Student: The target is a DNA-binding PadR family transcriptional regulator from Actinomycetes: MRNGELREPVFWILTSLAGGRQHGYAIIQAAAELSDGRATIAVTTLYASLERLEQDGLVRGDGDEVVGGRLRRYFAITPDGEQRLADEAARLDTKLRVLRARLGHRPAGAAGGAA

The starting nanobody, numbered sequentially, is: EVQLVESGGGLVQPGRSLTLSCAASGFTIDYLIMGWYRQAPGKQRELVAAIGLFATWYADSVKGRFTISRDNAKNSIYLQMNSLRPEDTALYYCAAIFPDPSKDYWGQGTQVTVSS

Predicted complex (target, then binder):
């Protein structure tokens, strides 16, 4: 994982967990909802990403429960994970600001002044 | 074909130990949550132990006596059952536990009987 940049599944997993601790199925559902269906995370990708994020200190296990005879393992974002999302937000803000400036933002009051 | 095959069950006296094995084929168990369930006659199937995603989990009734382990090179999980009690008598199932329960894989089970 490159510094200063989050891959798409990791971005949505961390963003899902920023809203509170969640189990694996809830993370997949939240990622799909938050991305308007663009992020459909396969189970193997989810599990591999969560293992890597835990190794990097960005996610931790946050308890287990058994519901209907099934294990629900919860995951939570860590303070380092929150900081990494904040860094990503700042990077995306910079990119968006530059893009909008280049795509023809023109102050309305100045538009006729240079003819 | 996806299969989970349990082995190592049998009849044992109380206080003794058994090791169950579960070999997976048709898929790899890397990164999956794997578990052992058991079902005693007249009872609902219950999760006994699980392994994966940073940790193990144990039902209170088996903590300190049972140990789950995984060997990804052999594509297998194991359940070491120490200090067995008559209440541990059950059919033991291996499972791959997915976020969507319709996707779970199950073995056929191996019988463990604990009696004098």
């Amino acid at each position: 994982m490159r510094n200063g940049e989050l891959r798409e599944p990791v971005f949505w997993i961390l963003t899902s967990l920023a809203g509170g601790r969640q189990h694996g199925y809830a993370i997949i559902q939240a990622a799909a909802e938050l991305s308007d269906g663009r992020a459909t995370i396969a189970v193997t990708t989810l599990y591999a990403s969560l293992e890597r994020l835990e190794q990097d200190g960005l996610v931790r296990g946050d308890g287990d429960e058994v519901v209907g005879g099934r294990l629900r393992r919860y995951f939570a974002i860590t303070p380092d994970g929150e900081q990494r999302l904040a860094d990503e937000a700042a990077r995306l803000d910079t990119k968006l600001r530059v893009l909008r400036a280049r795509l023809g933002h023109r102050p309305a009051g100045a538009a006729g002044g240079a003819a | 074909e996806v299969q989970l095959v349990e082995s190592g069950g049998g009849l044992v006296q109380p206080g003794r130990s058994l090791t169950l094995s579960c070999a997976a084929s048709g898929f790899t168990i890397d990164y999956l949550i794997m578990g052992w369930y058991r079902q005693a006659p007249g009872k609902q199937r219950e999760l006994v132990a699980a392994i994966g995603l940073f940790a193990t989990w144990y039902a209170d009734s088996v903590k300190g006596r049972f140990t789950i382990s995984r060997d990804n090179a052999k594509n297998s999980i194991y359940l070491q059952m120490n200090s067995l009690r008559p209440e541990d008598t059950a059919l033991y199932y291996c499972a791959a536990i997915f976020p969507d329960p319709s996707k779970d894989y199950w073995g056929q089970g191996t019988q463990v009987t604990v009696s004098s």

All structures and binding outcomes here are computed rather than measured.

Rate F54R for the first round: helps, hurts, or neutral?

Tutor: Hurts, by prediction. In the binder's CDR2, F54 rests against target L50, E51, E54 and F75. Arginine might seem suited to those glutamates, but the variant has no reliable pose, suggesting that the ring's packing matters more.

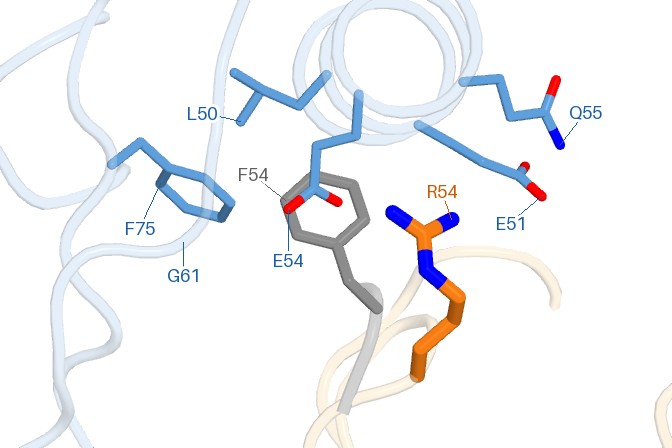
F54R near target L50, E51, E54 and F75, with the old side chain gray, the new one orange and target residues blue. Only one of the repeated predictions is pictured each time, with dashes for its possible hydrogen bonds; a bond that most other predictions lack is treated as absent in the text.

Student: If we swap in A50W+F54Y, does the binder hold on any differently?

Tutor: Yes, it is predicted to lose much of its hold. CDR2's A50 only grazes target L71, so tryptophan may not fit, while tyrosine adds a hydroxyl to a closely packed ring. The variant cannot be placed confidently, and either substitution could be responsible.

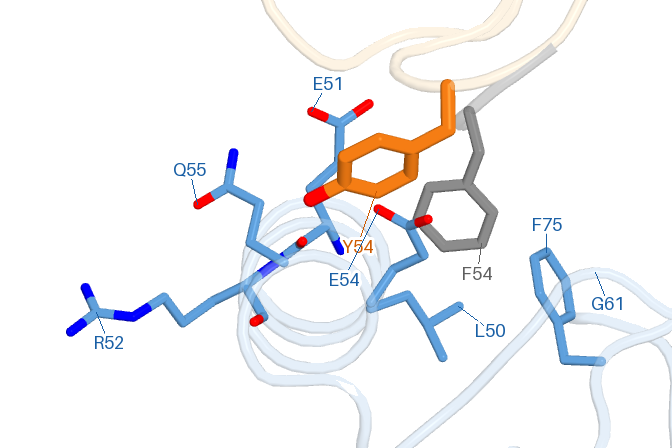
F54Y laid onto the earlier design's pose, near target L50, E51, E54 and F75.

Student: Briefly, what is the expected effect of F98M?

Tutor: It is expected to enhance binding, and becomes the running best. Both residues at this CDR3 position touch target V43 and make a backbone hydrogen bond to target R70. Flexible methionine may fit more easily, but the unchanged contacts do not explain the gain.

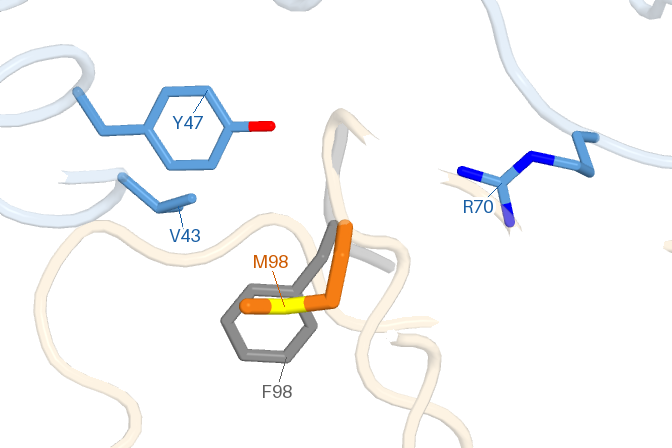
F98M near target V43, Y47 and R70.

Student: How would you rate L53I+W57Y?

Tutor: It hurts predicted binding. In CDR2, residue 53 keeps target Y47 but trades F75 for E51, and the smaller ring at 57 keeps target V66 and L71 but loses D64. Binder G52 also loses its backbone hydrogen bond to target R73. The loop seems to shift, though neither substitution can be singled out.

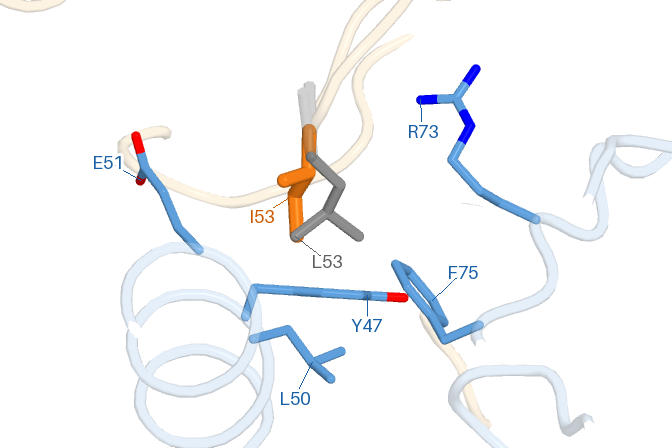
L53I near target Y47, E51 and F75.

Student: Does F54V change the binder's hold?

Tutor: Yes, the modelled hold is far weaker, with no dependable pose. Valine is hydrophobic but probably too short to span target L50, E51, E54 and F75 as phenylalanine does.

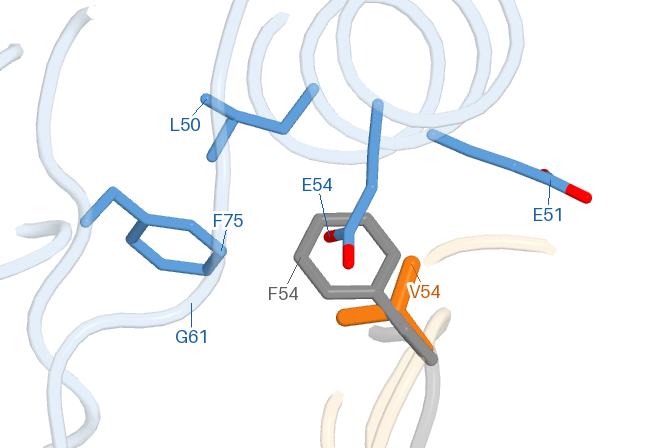
F54V near target L50, E51, E54 and F75.

Student: What should I expect from A55G?

Tutor: Essentially no effect on predicted binding, so A55 stays. This CDR2 residue bonds to target R73 through its backbone, which glycine also does. Other contacts rearrange: target E51, for example, now meets binder L53 instead of F54.

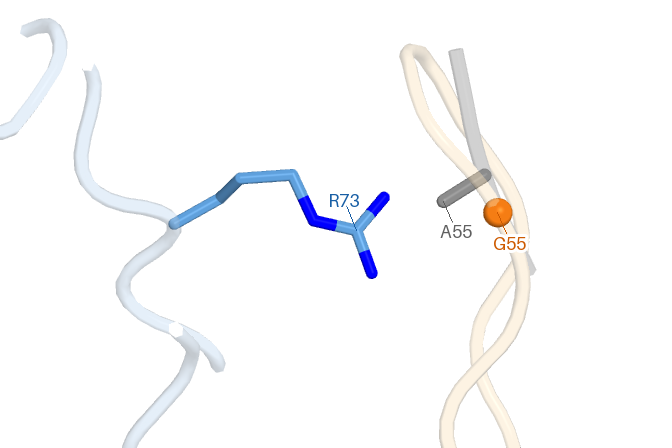
A55G beside target R73.

Student: Rate D104T: helps, hurts, or neutral?

Tutor: Hurts greatly, in the prediction. CDR3's D104 forms a salt bridge with target R70. Neutral threonine cannot supply that charge, which probably explains why no convincing complex emerges.

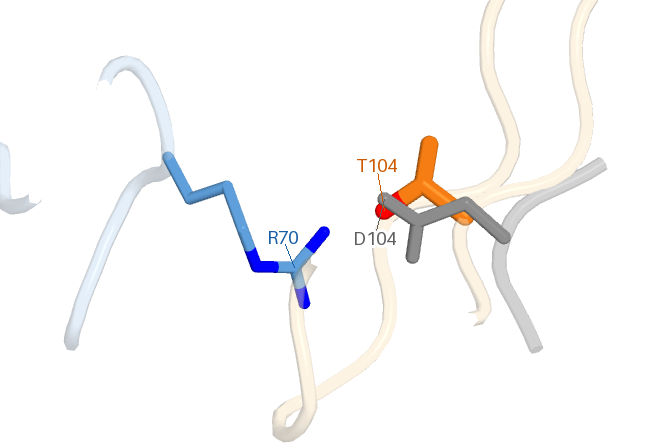
D104T laid onto the earlier design's pose, beside target R70.

Student: With F54H+M98Q swapped in, is the hold any different?

Tutor: Yes, it is predicted to be much weaker. Both substitutions put polar groups where the binder meets hydrophobic side chains: target L50 and F75 for residue 54, and target V43 for residue 98. That mismatch is a plausible cause, but the pose is uncertain and their effects cannot be separated.

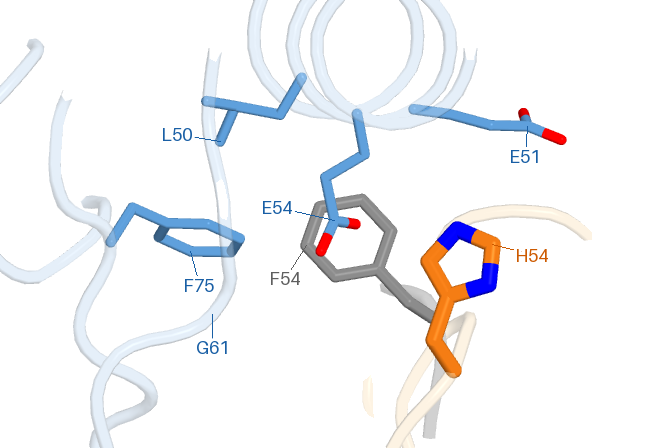
F54H near target L50, E51, E54 and F75.

Student: What is the expected effect of A55K?

Tutor: It is expected to diminish binding. Alanine's backbone bonds to target R73, and lysine could bring bulk and a repelling positive charge to that arginine. This is an inference, since the new contacts are unresolved.

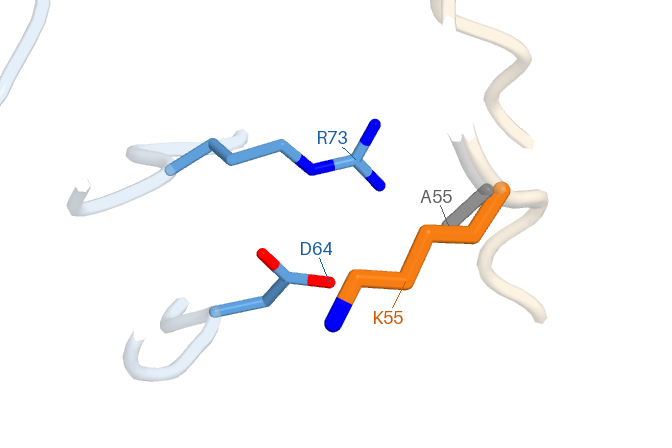
A55K near target D64 and R73.

Student: Does P101Q help, hurt, or do neither?

Tutor: It hurts predicted binding badly. P101 in CDR3 lies against target R70, whereas the glutamine variant has no trustworthy placement. Proline restricts the backbone, so it may also hold the loop in shape around that arginine.

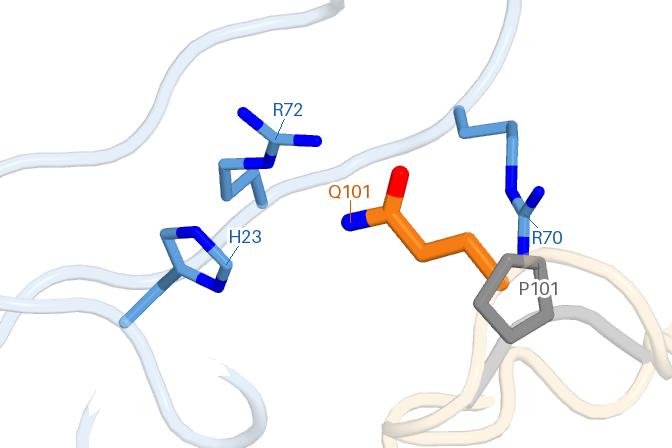
P101Q near target H23, R70 and R72.

Student: If we swap in I33V, does the grip change?

Tutor: Yes, the computed grip weakens sharply. I33 in CDR1 presses against target Y47. Valine is only one carbon smaller, yet gives no reliable pose, suggesting that this spot needs a precise fit.

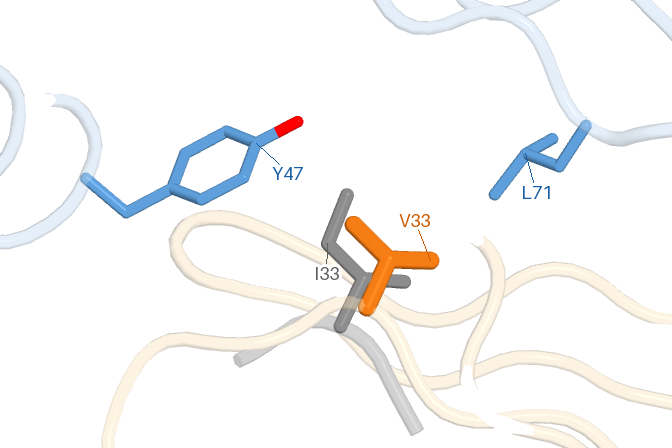
I33V near target Y47 and L71.

Student: In short, what is expected of I33F+L53M?

Tutor: Much weaker predicted binding. Binder I33 and L53 both touch target Y47, and L53 also reaches target F75. The replacements remain hydrophobic, but their contacts cannot be assigned confidently. Shape probably matters, although this round does not isolate either position.

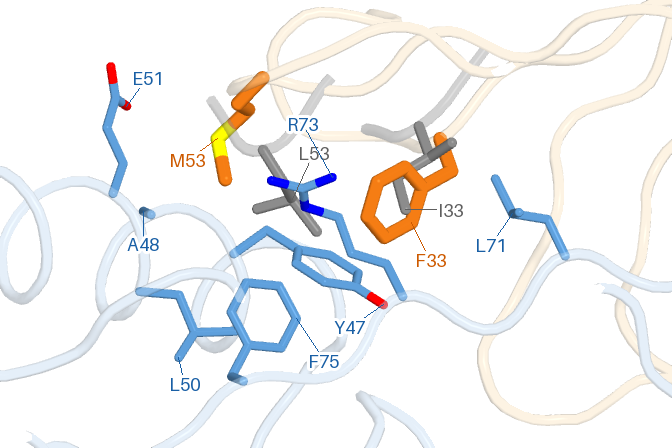
I33F+L53M near target Y47, L71 and F75.

Student: How does L53R+F54R rate?

Tutor: It hurts, by prediction. Binder R53 gains a salt bridge to target E51 but gives up leucine's packing against target Y47 and F75, while binder R54 merely brushes target E51 and Q55. Binder L32 also loses target Y47, and binder G52 its bond to target R73. One new charge pair apparently cannot repay those losses.

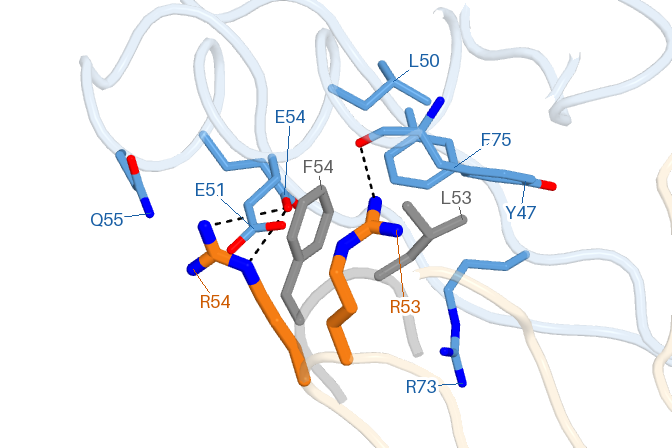
L53R+F54R near target Y47, E51, Q55 and F75.

Student: Does the G52L variant hold on any differently?

Tutor: Yes, it is predicted to hold far better, and G52L joins F98M in the running best. Glycine at this CDR2 position offers a backbone hydrogen bond to target R73. Leucine trades it for packing against target Y47 and R73, plausibly filling an empty space.

The neighbors adjust too. Binder Y31 gains contact with target T44 and a hydrogen bond to target E51, binder L32 moves from target Y47 to V43, and binder L53 leaves target Y47 and F75.

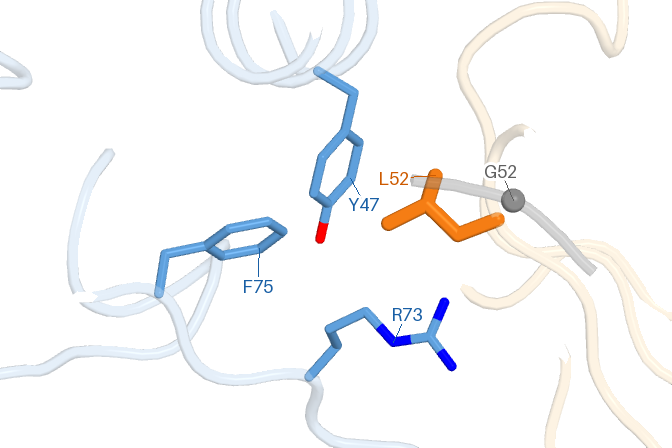
G52L near target Y47, R73 and F75.

Student: What effect should A55S have?

Tutor: It is expected to leave binding about the same, and is not kept. The backbone bond to target R73 persists, and serine's hydroxyl adds no contact.

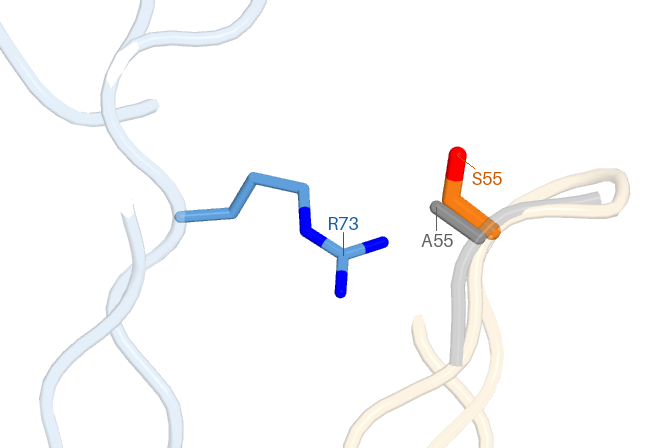
A55S beside target R73.

Student: Rate T56E+I97Q: helps, hurts, or neutral?

Tutor: Helps, according to the prediction, and both enter the running best. In CDR3, I97 touches target R70. Glutamine keeps that contact, adds target L71 and hydrogen-bonds to its backbone, which isoleucine's side chain cannot do. In CDR2, T56 skims target D64 and R73, and glutamate skims only R73. Binder L52 meanwhile loses contact with that arginine. The new hydrogen bond is an attractive explanation, but the gain belongs to the pair.

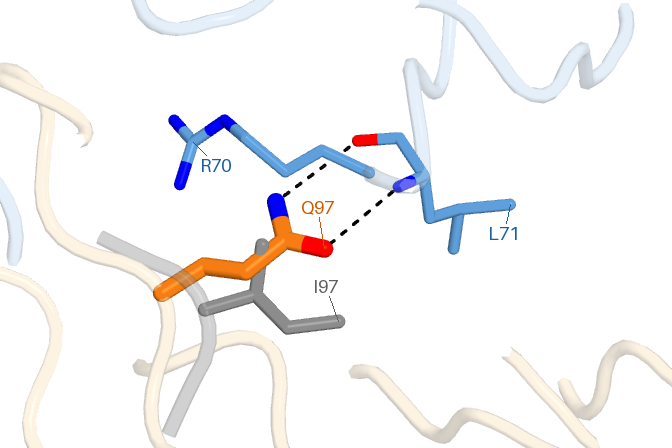
I97Q near target R70 and L71.

Student: On this background, does A55S alter the hold?

Tutor: Not really; the predicted hold is much as before, so alanine stays. Serine keeps the backbone bond to target R73, and binder L52 regains its contact there without evident benefit.

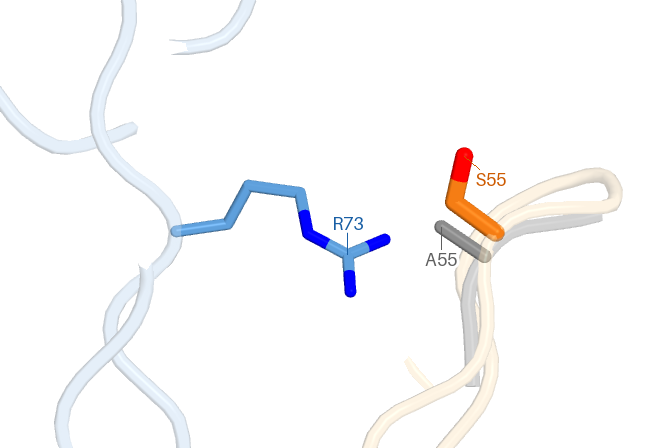
A55S next to target R73.

Student: Which design ranks best overall?

Tutor: The one carrying G52L+T56E+I97Q+F98M: EVQLVESGGGLVQPGRSLTLSCAASGFTIDYLIMGWYRQAPGKQRELVAAILLFAEWYADSVKGRFTISRDNAKNSIYLQMNSLRPEDTALYYCAAQMPDPSKDYWGQGTQVTVSS

It ranks far above the start in predicted binding, and its interface is modelled with moderate confidence.

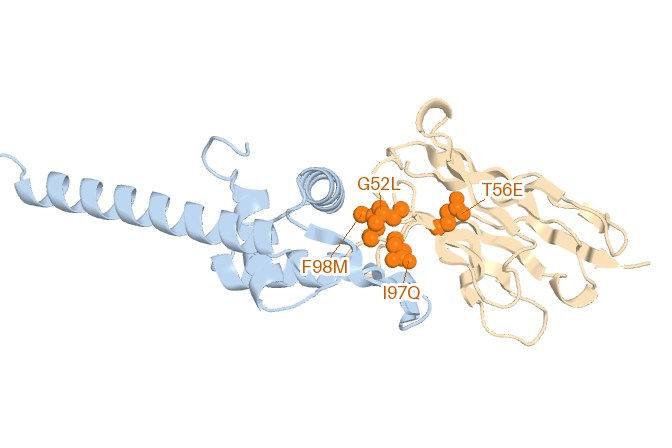
The whole final complex, with the target pale blue, the binder pale orange and the side chains of G52L+T56E+I97Q+F98M as orange spheres.

Student: What does this target want from a binder?

Tutor: The predictions favor closely fitted hydrophobic side chains around the target's helical Y47, supplied by binder Y31, I33 and L52. Nearby, binder L32 and P99 cover target V43, while binder L53 touches target E51 and binder Y31 hydrogen-bonds to it.

Along the target's strands, they favor packing combined with specific polar partners. Target R70 takes a negative charge from binder D104, contact from P101 and a backbone bond from M98, where methionine outranks phenylalanine. Binder Q97, favored together with E56, bonds to the backbone of target L71, and binder W57 spreads across target D64, V66 and L71. From the binder's framework, L47 touches target L71 and Y37 bonds to the backbone of the target's loop residue G69. Binder position 55 works through its backbone and accepts alanine, glycine or serine.

In the binder, the predictions argue against shortening I33, neutralizing D104, replacing P101 with glutamine, putting lysine at 55 or trading CDR2 packing for arginines. They also favor keeping F54, since every variant replacing it ranks lower, although those rounds all precede G52L and F54 is not among the final design's main contacts.